# Reading a minibinder interface on a Trm112 family protein

The binder covers a surface of a Trm112 family protein from Pirellulaceae made up of the N-terminal helix, the loop after it and a stretch near the C-terminus. This surface mixes nonpolar side chains with charged ones, and the binder meets it with a three-helix fold of 74 residues.

Target sequence: MIDEKLLKWVRCPITGQNLHPADDSLLTALNEKISAGDLRDRSDQLVGESLQGGLVSENAEYLYPVRGGIPSLVADAAIELGD

Starting binder: SSEEEIRRLQYKVVIDYPYSVIAERTGRTTREIRRKYRDKEESLIELLESLENSEEDYTADEVEEIILEEIKNL

The predicted pose of the binder on its target:
Amino acid sequence: MIDEKLLKWVRCPITGQNLHPADDSLLTALNEKISAGDLRDRSDQLVGESLQGGLVSENAEYLYPVRGGIPSLVADAAIELGD
Amino acid sequence: SSEEEIRRLQYKVVIDYPYSVIAERTGRTTREIRRKYRDKEESLIELLESLENSEEDYTADEVEEIILEEIKNL
């Protein structure tokens, strides 16, 4: 898991907004979609591994996967969050 | 240890945002900027370690500015 100090220092690569950890209900919902083969990232690639965590932009538009404590902070890896 | 490797990768993630700022300003990709400064990466990681270990509570804006200034001096 990324350190709390380090979380303060990362930014959304699309908007420049601060990021905060995804809550468990969001991760569960996304992981159900991943399990069903129904989740794609912004590069239109299937997300094939379950999420151990995520970083969510302030406007709740984007989630960046966190796996093994490492966030994928690139625009292509972002998961667009719906309504 | 694997924890040390994970933390090192986390520092690299923090550095990528300042790299993206330079990329935008110069009309290049973040990957090109990361490659350009590959030989300086250890210095930037050591800088981040010192900021993390400091008693000061740096903001994201301050860390970005410190990294960008350090890059100018490398």
């Amino acid at each position: 898991m990324i350190d709390e100090k380090l979380l303060k220092w990362v930014r959304c690569p699309i908007t420049g907004q601060n990021l905060h950890p995804a809550d468990d209900s969001l991760l569960t919902a996304l992981n159900e979609k991943i399990s069903a083969g129904d989740l794609r990232d912004r590069s239109d690639q299937l997300v094939g591994e379950s999420l151990q965590g995520g970083l969510v932009s302030e406007n709740a538009e984007y989630l960046y996967p966190v796996r093994g404590g490492i966030p994928s902070l690139v625009a292509d890896a972002a998961i667009e969050l719906g309504d | 240890s694997s924890e040390e490797e994970i933390r090192r990768l986390q520092y690299k993630v923090v550095i990528d945002y300042p790299y993206s700022v330079i990329a935008e300003r110069t009309g290049r990709t973040t990957r090109e900027i990361r490659r350009k400064y590959r030989d300086k990466e250890e210095s930037l990681i050591e800088l981040l370690e010192s900021l993390e270990n400091s008693e000061e509570d740096y903001t994201a804006d301050e860390v970005e500015e410190i990294i960008l200034e350090e890059i100018k001096n490398l």

Every structure and every effect on binding here comes from computation, not experiment. Each trial alters the best design so far, and its changes carry forward only if they improve the prediction.

## The target's N-terminal helix and its surroundings

Trial 1 makes the changes Q10I, D57S and T59I. The binder's Gln10 hydrogen-bonds to the backbone of target Met1 and Gly69 and rests against Ile2 and Leu6. Binder Asp57 forms a salt bridge with target Lys8, while Thr59 grazes target Trp9. The trio yields a binder predicted to grip far less firmly than the starting design. No reliable bound structure emerges. Isoleucine cannot make glutamine's side-chain hydrogen bonds and serine has no charge, so either loss may contribute.

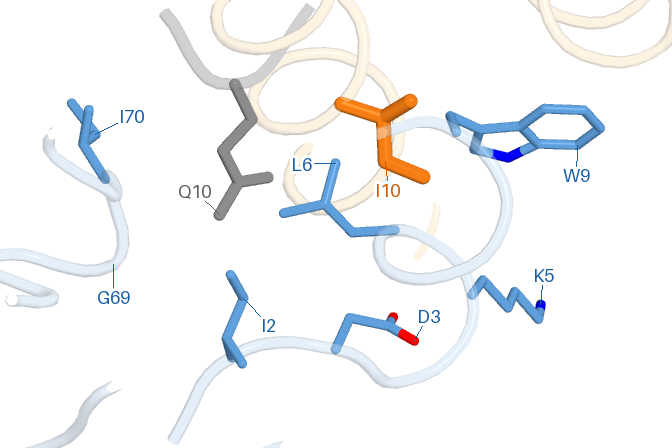
Q10I near target Ile2, Leu6 and Gly69, with the old side chain in gray, the new one in orange and target residues in blue. Each close-up shows one of several predicted models, with close polar atoms joined by dashes; only those that persist from model to model count as bonds in the text.

Trial 2 is L48F, at a leucine in the binder's second helix that lies against target Trp9. The change is predicted to reduce affinity, and the binder's placement becomes uncertain. Phenylalanine is also nonpolar, so its larger, rigid ring is the likely difficulty.

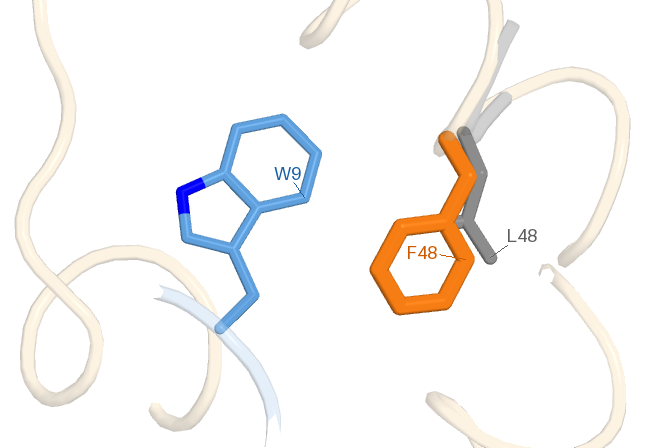
L48F beside target Trp9.

Trial 3 combines I6F, Y11N and E52L. Binder Ile6 touches target Ile70, and Tyr11 touches target Leu6. Binder Glu52 lies against target Lys5 and Trp9, with a backbone hydrogen bond to Lys5, but also sits near the like-charged Asp3. This variant is expected to bind much less strongly. There is no dependable structure to inspect, though asparagine would plausibly cover Leu6 less well than an aromatic ring does.

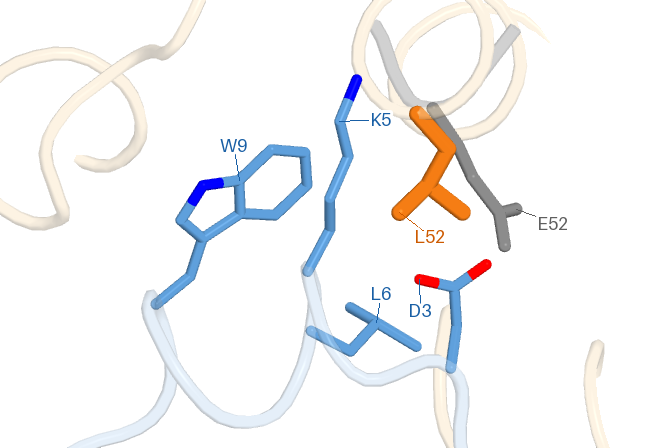
E52L near target Asp3, Lys5, Leu6 and Trp9.

## The nonpolar patch under the binder's first helix

Trial 4 brings L9Y, V13L and E64Y. Binder Leu9 contacts target Ile70, Val13 contacts target Leu73, and Glu64 pairs with target Arg11. The modelled grip is looser than before. Tyr9 keeps Ile70 and Leu13 adds Pro71, but Tyr64 only brushes Arg11, and binder Tyr58 stops packing against Trp9. The lost salt bridge may outweigh the added packing.

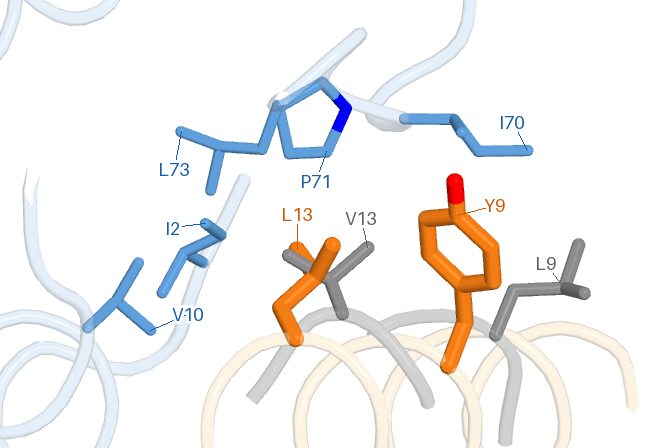
V13L and L9Y near target Ile70, Pro71 and Leu73.

Trial 5 is V14A, at a binder valine that sits against target Trp9. With alanine in place, the binder is predicted to fall far short of the best design so far, and it finds no well-defined position. Removing two methyl groups probably leaves a gap beside the tryptophan.

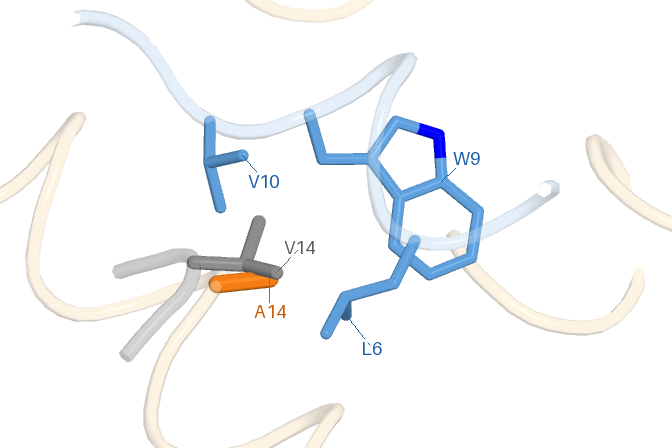
V14A near target Leu6, Trp9 and Val10.

Trial 6 joins V13D, D57P and T59A, altering the binder's contact with target Leu73, its salt bridge to Lys8 and its light touch on Trp9. The result is a binder computed to hold on far less firmly, with no trustworthy complex. Burying a charge against leucine is usually costly, although proline could also distort the binder's loop.

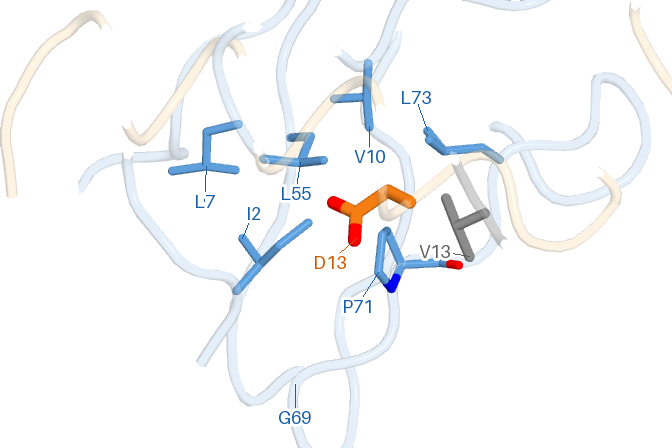
V13D, laid onto the earlier design's pose, near target Ile2, Val10, Pro71 and Leu73.

## The charged rim around target Trp9

Trial 7 makes R7H, D57E and A60E. Binder Arg7 and Asp57 form salt bridges with target Asp3 and Lys8 respectively, and Ala60 lies against target Trp9. The predicted effect is a large loss of affinity, and the binding mode is unresolved. Histidine is shorter than arginine and mostly neutral, while glutamate may crowd the tryptophan.

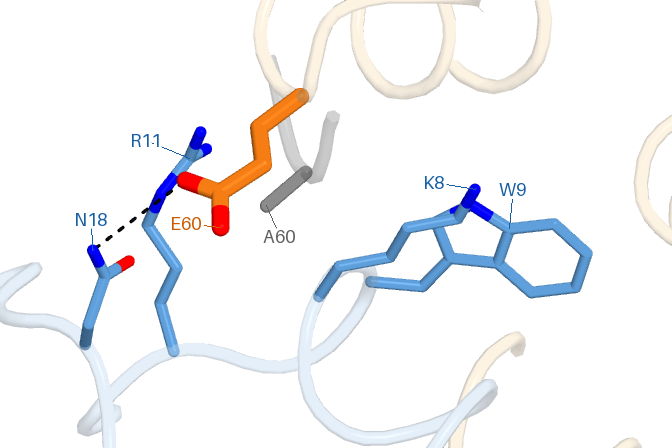
A60E near target Lys8, Trp9 and Arg11.

Trial 8 is E52D, shortening the binder glutamate that touches target Lys5 and Trp9 and approaches Asp3. This variant is expected to bind more strongly, and it becomes the best design so far. Asp52 keeps the backbone hydrogen bond and the Trp9 contact, forms a salt bridge with Lys5 and no longer sits close to Asp3. Elsewhere, binder Arg7 gains contact with target Leu6, while Tyr58 loses its packing on Trp9. The shorter side chain seems to trade repulsion for attraction without changing its charge.

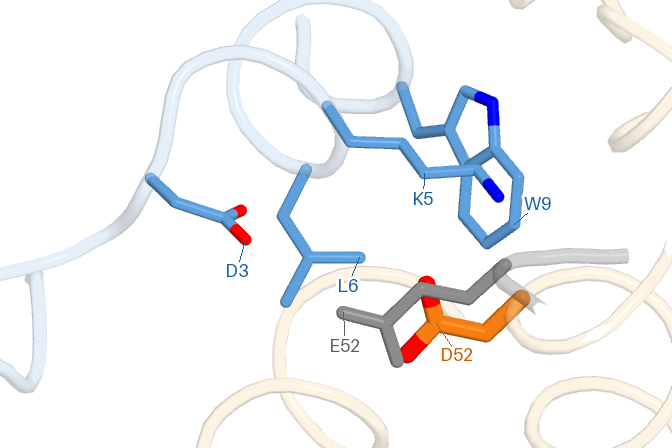
E52D near target Asp3, Lys5, Leu6 and Trp9.

Trial 9 combines L9F, A60V and E64D. Binder Leu9 touches target Ile70, Ala60 now touches both Trp9 and Arg11, and Glu64 only skims Arg11. The predicted grip is much looser than before. Yet Phe9 and Val60 keep their partners, and Asp64 forms a salt bridge with Arg11. Binder Ile6 gains target Gly69, while Val13 loses Pro71. These contacts do not explain so large a drop.

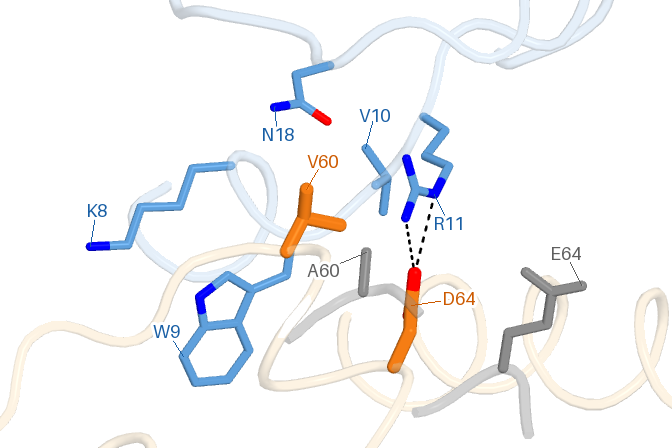
A60V and E64D near target Lys8, Trp9 and Arg11.

Trial 10 brings L51F, D57Y and A60D. Binder Leu51 and Ala60 both contact target Trp9, Ala60 also meets Arg11, and Asp57 now hardly reaches Lys8. With these in place, the binder is predicted to do far worse than the best design so far, and its position cannot be pinned down. All three side chains grow, so crowding around Trp9 is plausible.

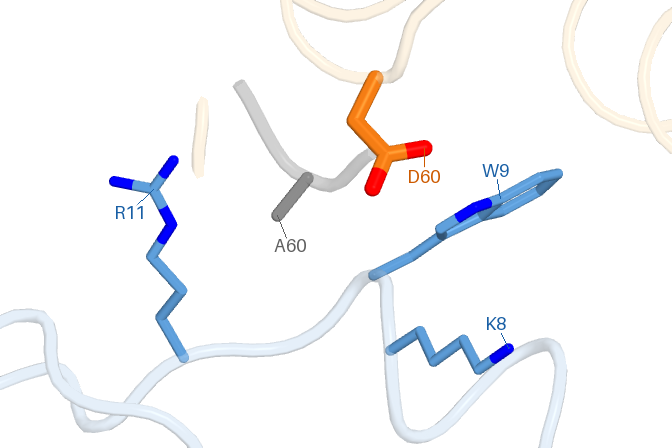
A60D, laid onto the earlier design's pose, near target Lys8, Trp9 and Arg11.

## Behind the contact surface

Trial 11 is I45V, at a second-helix position with no lasting target contact. It yields a binder predicted to grip about as firmly, so Ile45 stays. Valine makes no steady contact either, and the fold presumably tolerates one less carbon here.

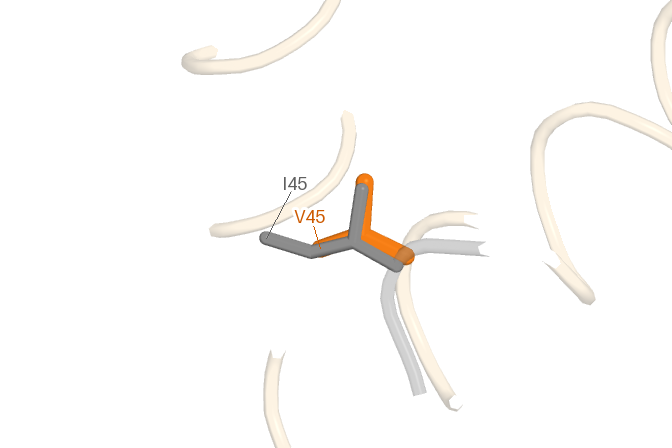
I45V, with no target residue close enough to be drawn.

Trial 12 makes P18N, A23G and E49K, none at a residue that consistently touches the target. The predicted effect is a large gain in affinity, and all three carry forward. The new residues make no steady contacts either, but the binder shifts on the target. Its Arg7 now packs against target Asp3, Gln10 hydrogen-bonds to the backbone of Asp3 rather than Gly69, and Val13 reaches Ile2. Binder Leu9 leaves Ile70, and Asp52 leaves Trp9. Removing a helix-disrupting proline may let the first helix settle differently, but no single change can be credited.

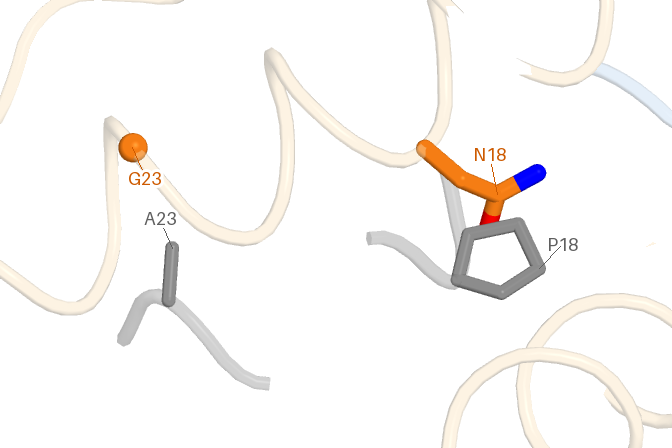
P18N and A23G, with no target residue close enough to be drawn.

## The target's loops and the binder's connecting loop

Trial 13 combines V13F, Y17Q and T30R. Binder Val13 sits among target Ile2, Pro71 and Leu73. Tyr17 covers target Val10, Arg11 and Pro13 and hydrogen-bonds to the Arg11 backbone, while Thr30 touches target Val74. The variant is expected to bind far less strongly. Phe13 swaps Ile2 for Val10, Gln17 keeps the hydrogen bond but no longer covers Arg11 or Pro13, and Arg30 scarcely reaches Val74. Binder Leu9 and Gln10 return to target Ile70 and Gly69, suggesting that the earlier shift is partly undone.

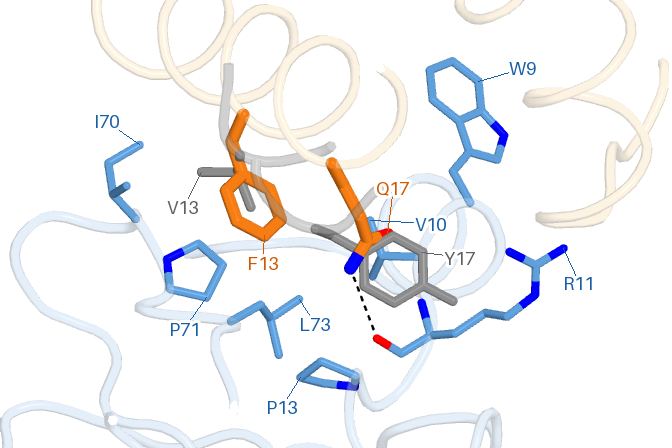
Y17Q and V13F near target Val10, Arg11, Pro13, Pro71 and Leu73.

Trial 14 is E55G, at a binder loop residue without a stable target contact. The modelled grip is essentially no tighter or looser, so Glu55 remains. Glycine likewise has no steady partner, and a new backbone hydrogen bond between binder Thr30 and target Asp76 evidently makes little difference.

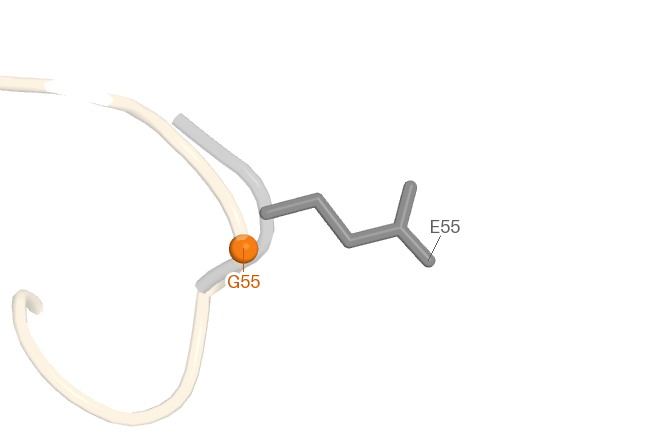
E55G, with no target residue close enough to be drawn.

## The pocket that holds target Trp9

Trial 15 brings V21I, L48Y and A60Q. Binder Val21 touches target Pro13, and Leu48 touches Trp9. Ala60 nestles against target Trp9, Val10 and Arg11, with a hydrogen bond between its backbone and that of Lys8. With these changes, the binder is predicted to trail the best design so far by a wide margin. Tyr48 still meets Trp9, but Ile21 loses Pro13, and Gln60 touches Lys8 while losing Val10 and the backbone bond. Binder Tyr58 also comes away from Trp9. The larger side chains may prevent a close approach.

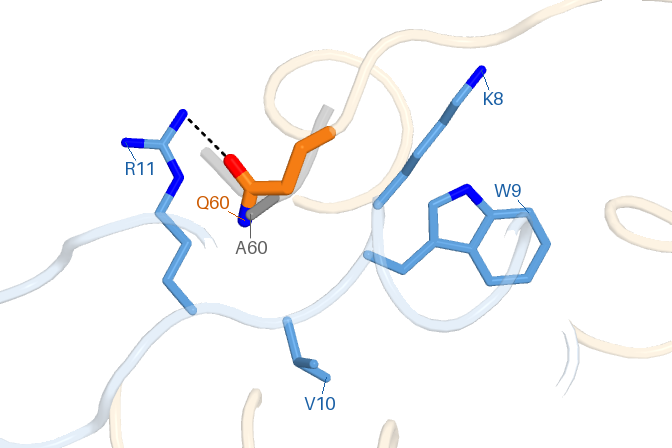
A60Q near target Lys8, Trp9, Val10 and Arg11.

Trial 16 is V14S, at the binder valine that now contacts both target Trp9 and Val10. It yields a binder predicted to grip far less firmly. Ser14 loses Trp9 and only grazes Val10, and binder Ala60 loses Val10 and its backbone bond to Lys8. As with alanine, a smaller side chain seems unable to fill this nonpolar space.

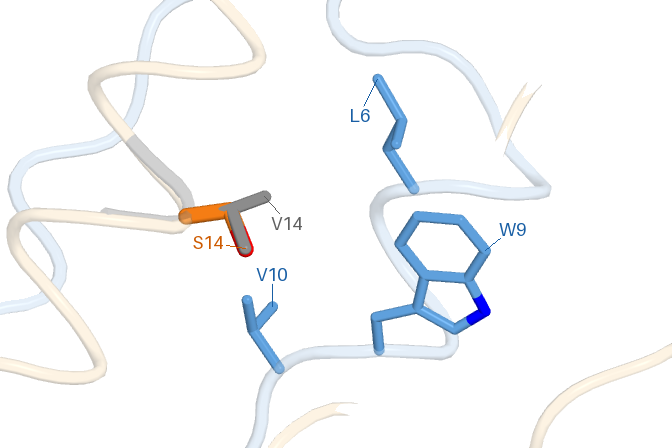
V14S near target Leu6, Trp9 and Val10.

## What this target asks of a binder

The best design overall comes from trial 12 and carries P18N, A23G, E49K and E52D. Its interface is modelled with confidence, and it is predicted to bind far better than the start.

Final binder: SSEEEIRRLQYKVVIDYNYSVIGERTGRTTREIRRKYRDKEESLIELLKSLDNSEEDYTADEVEEIILEEIKNL

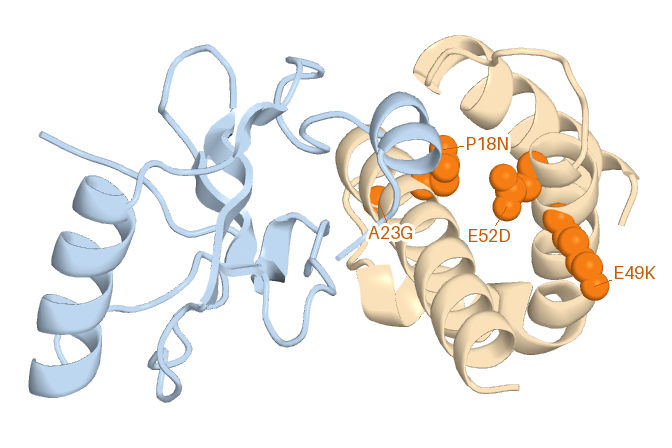
The whole final complex, with the target in pale blue, the binder in pale orange and side chains that differ from the start as orange spheres.

The predictions favor a snug nonpolar pocket for target Trp9, built from binder Val14, Leu48, Leu51, Tyr58, Ala60 and Val63. Single changes argue against shrinking Val14 or giving position 48 a phenylalanine. Keeping Ala60 small also looks prudent, though its replacements always come with other changes.

With the same caveat, they favor a compact nonpolar residue at binder position 13, facing target Ile2, Pro71 and Leu73, and an aromatic ring at 17, covering target Val10, Arg11 and Pro13. Binder Ser20, Val21, Glu24 and Thr30 extend the modelled interface across target Pro13, Ile14, Val74 and Ala75.

At the rim, the favored design pairs binder Arg7 with target Asp3, Asp61 with Arg11 and the short Asp52 with Lys5, while Gln10 hydrogen-bonds to the target's backbone. Positions away from the interface also deserve attention, since changing 18, 23 and 49 together gives the largest predicted gain. The things to avoid are gaps or crowding around Trp9, charge on the nonpolar patch and an acidic side chain reaching toward target Asp3.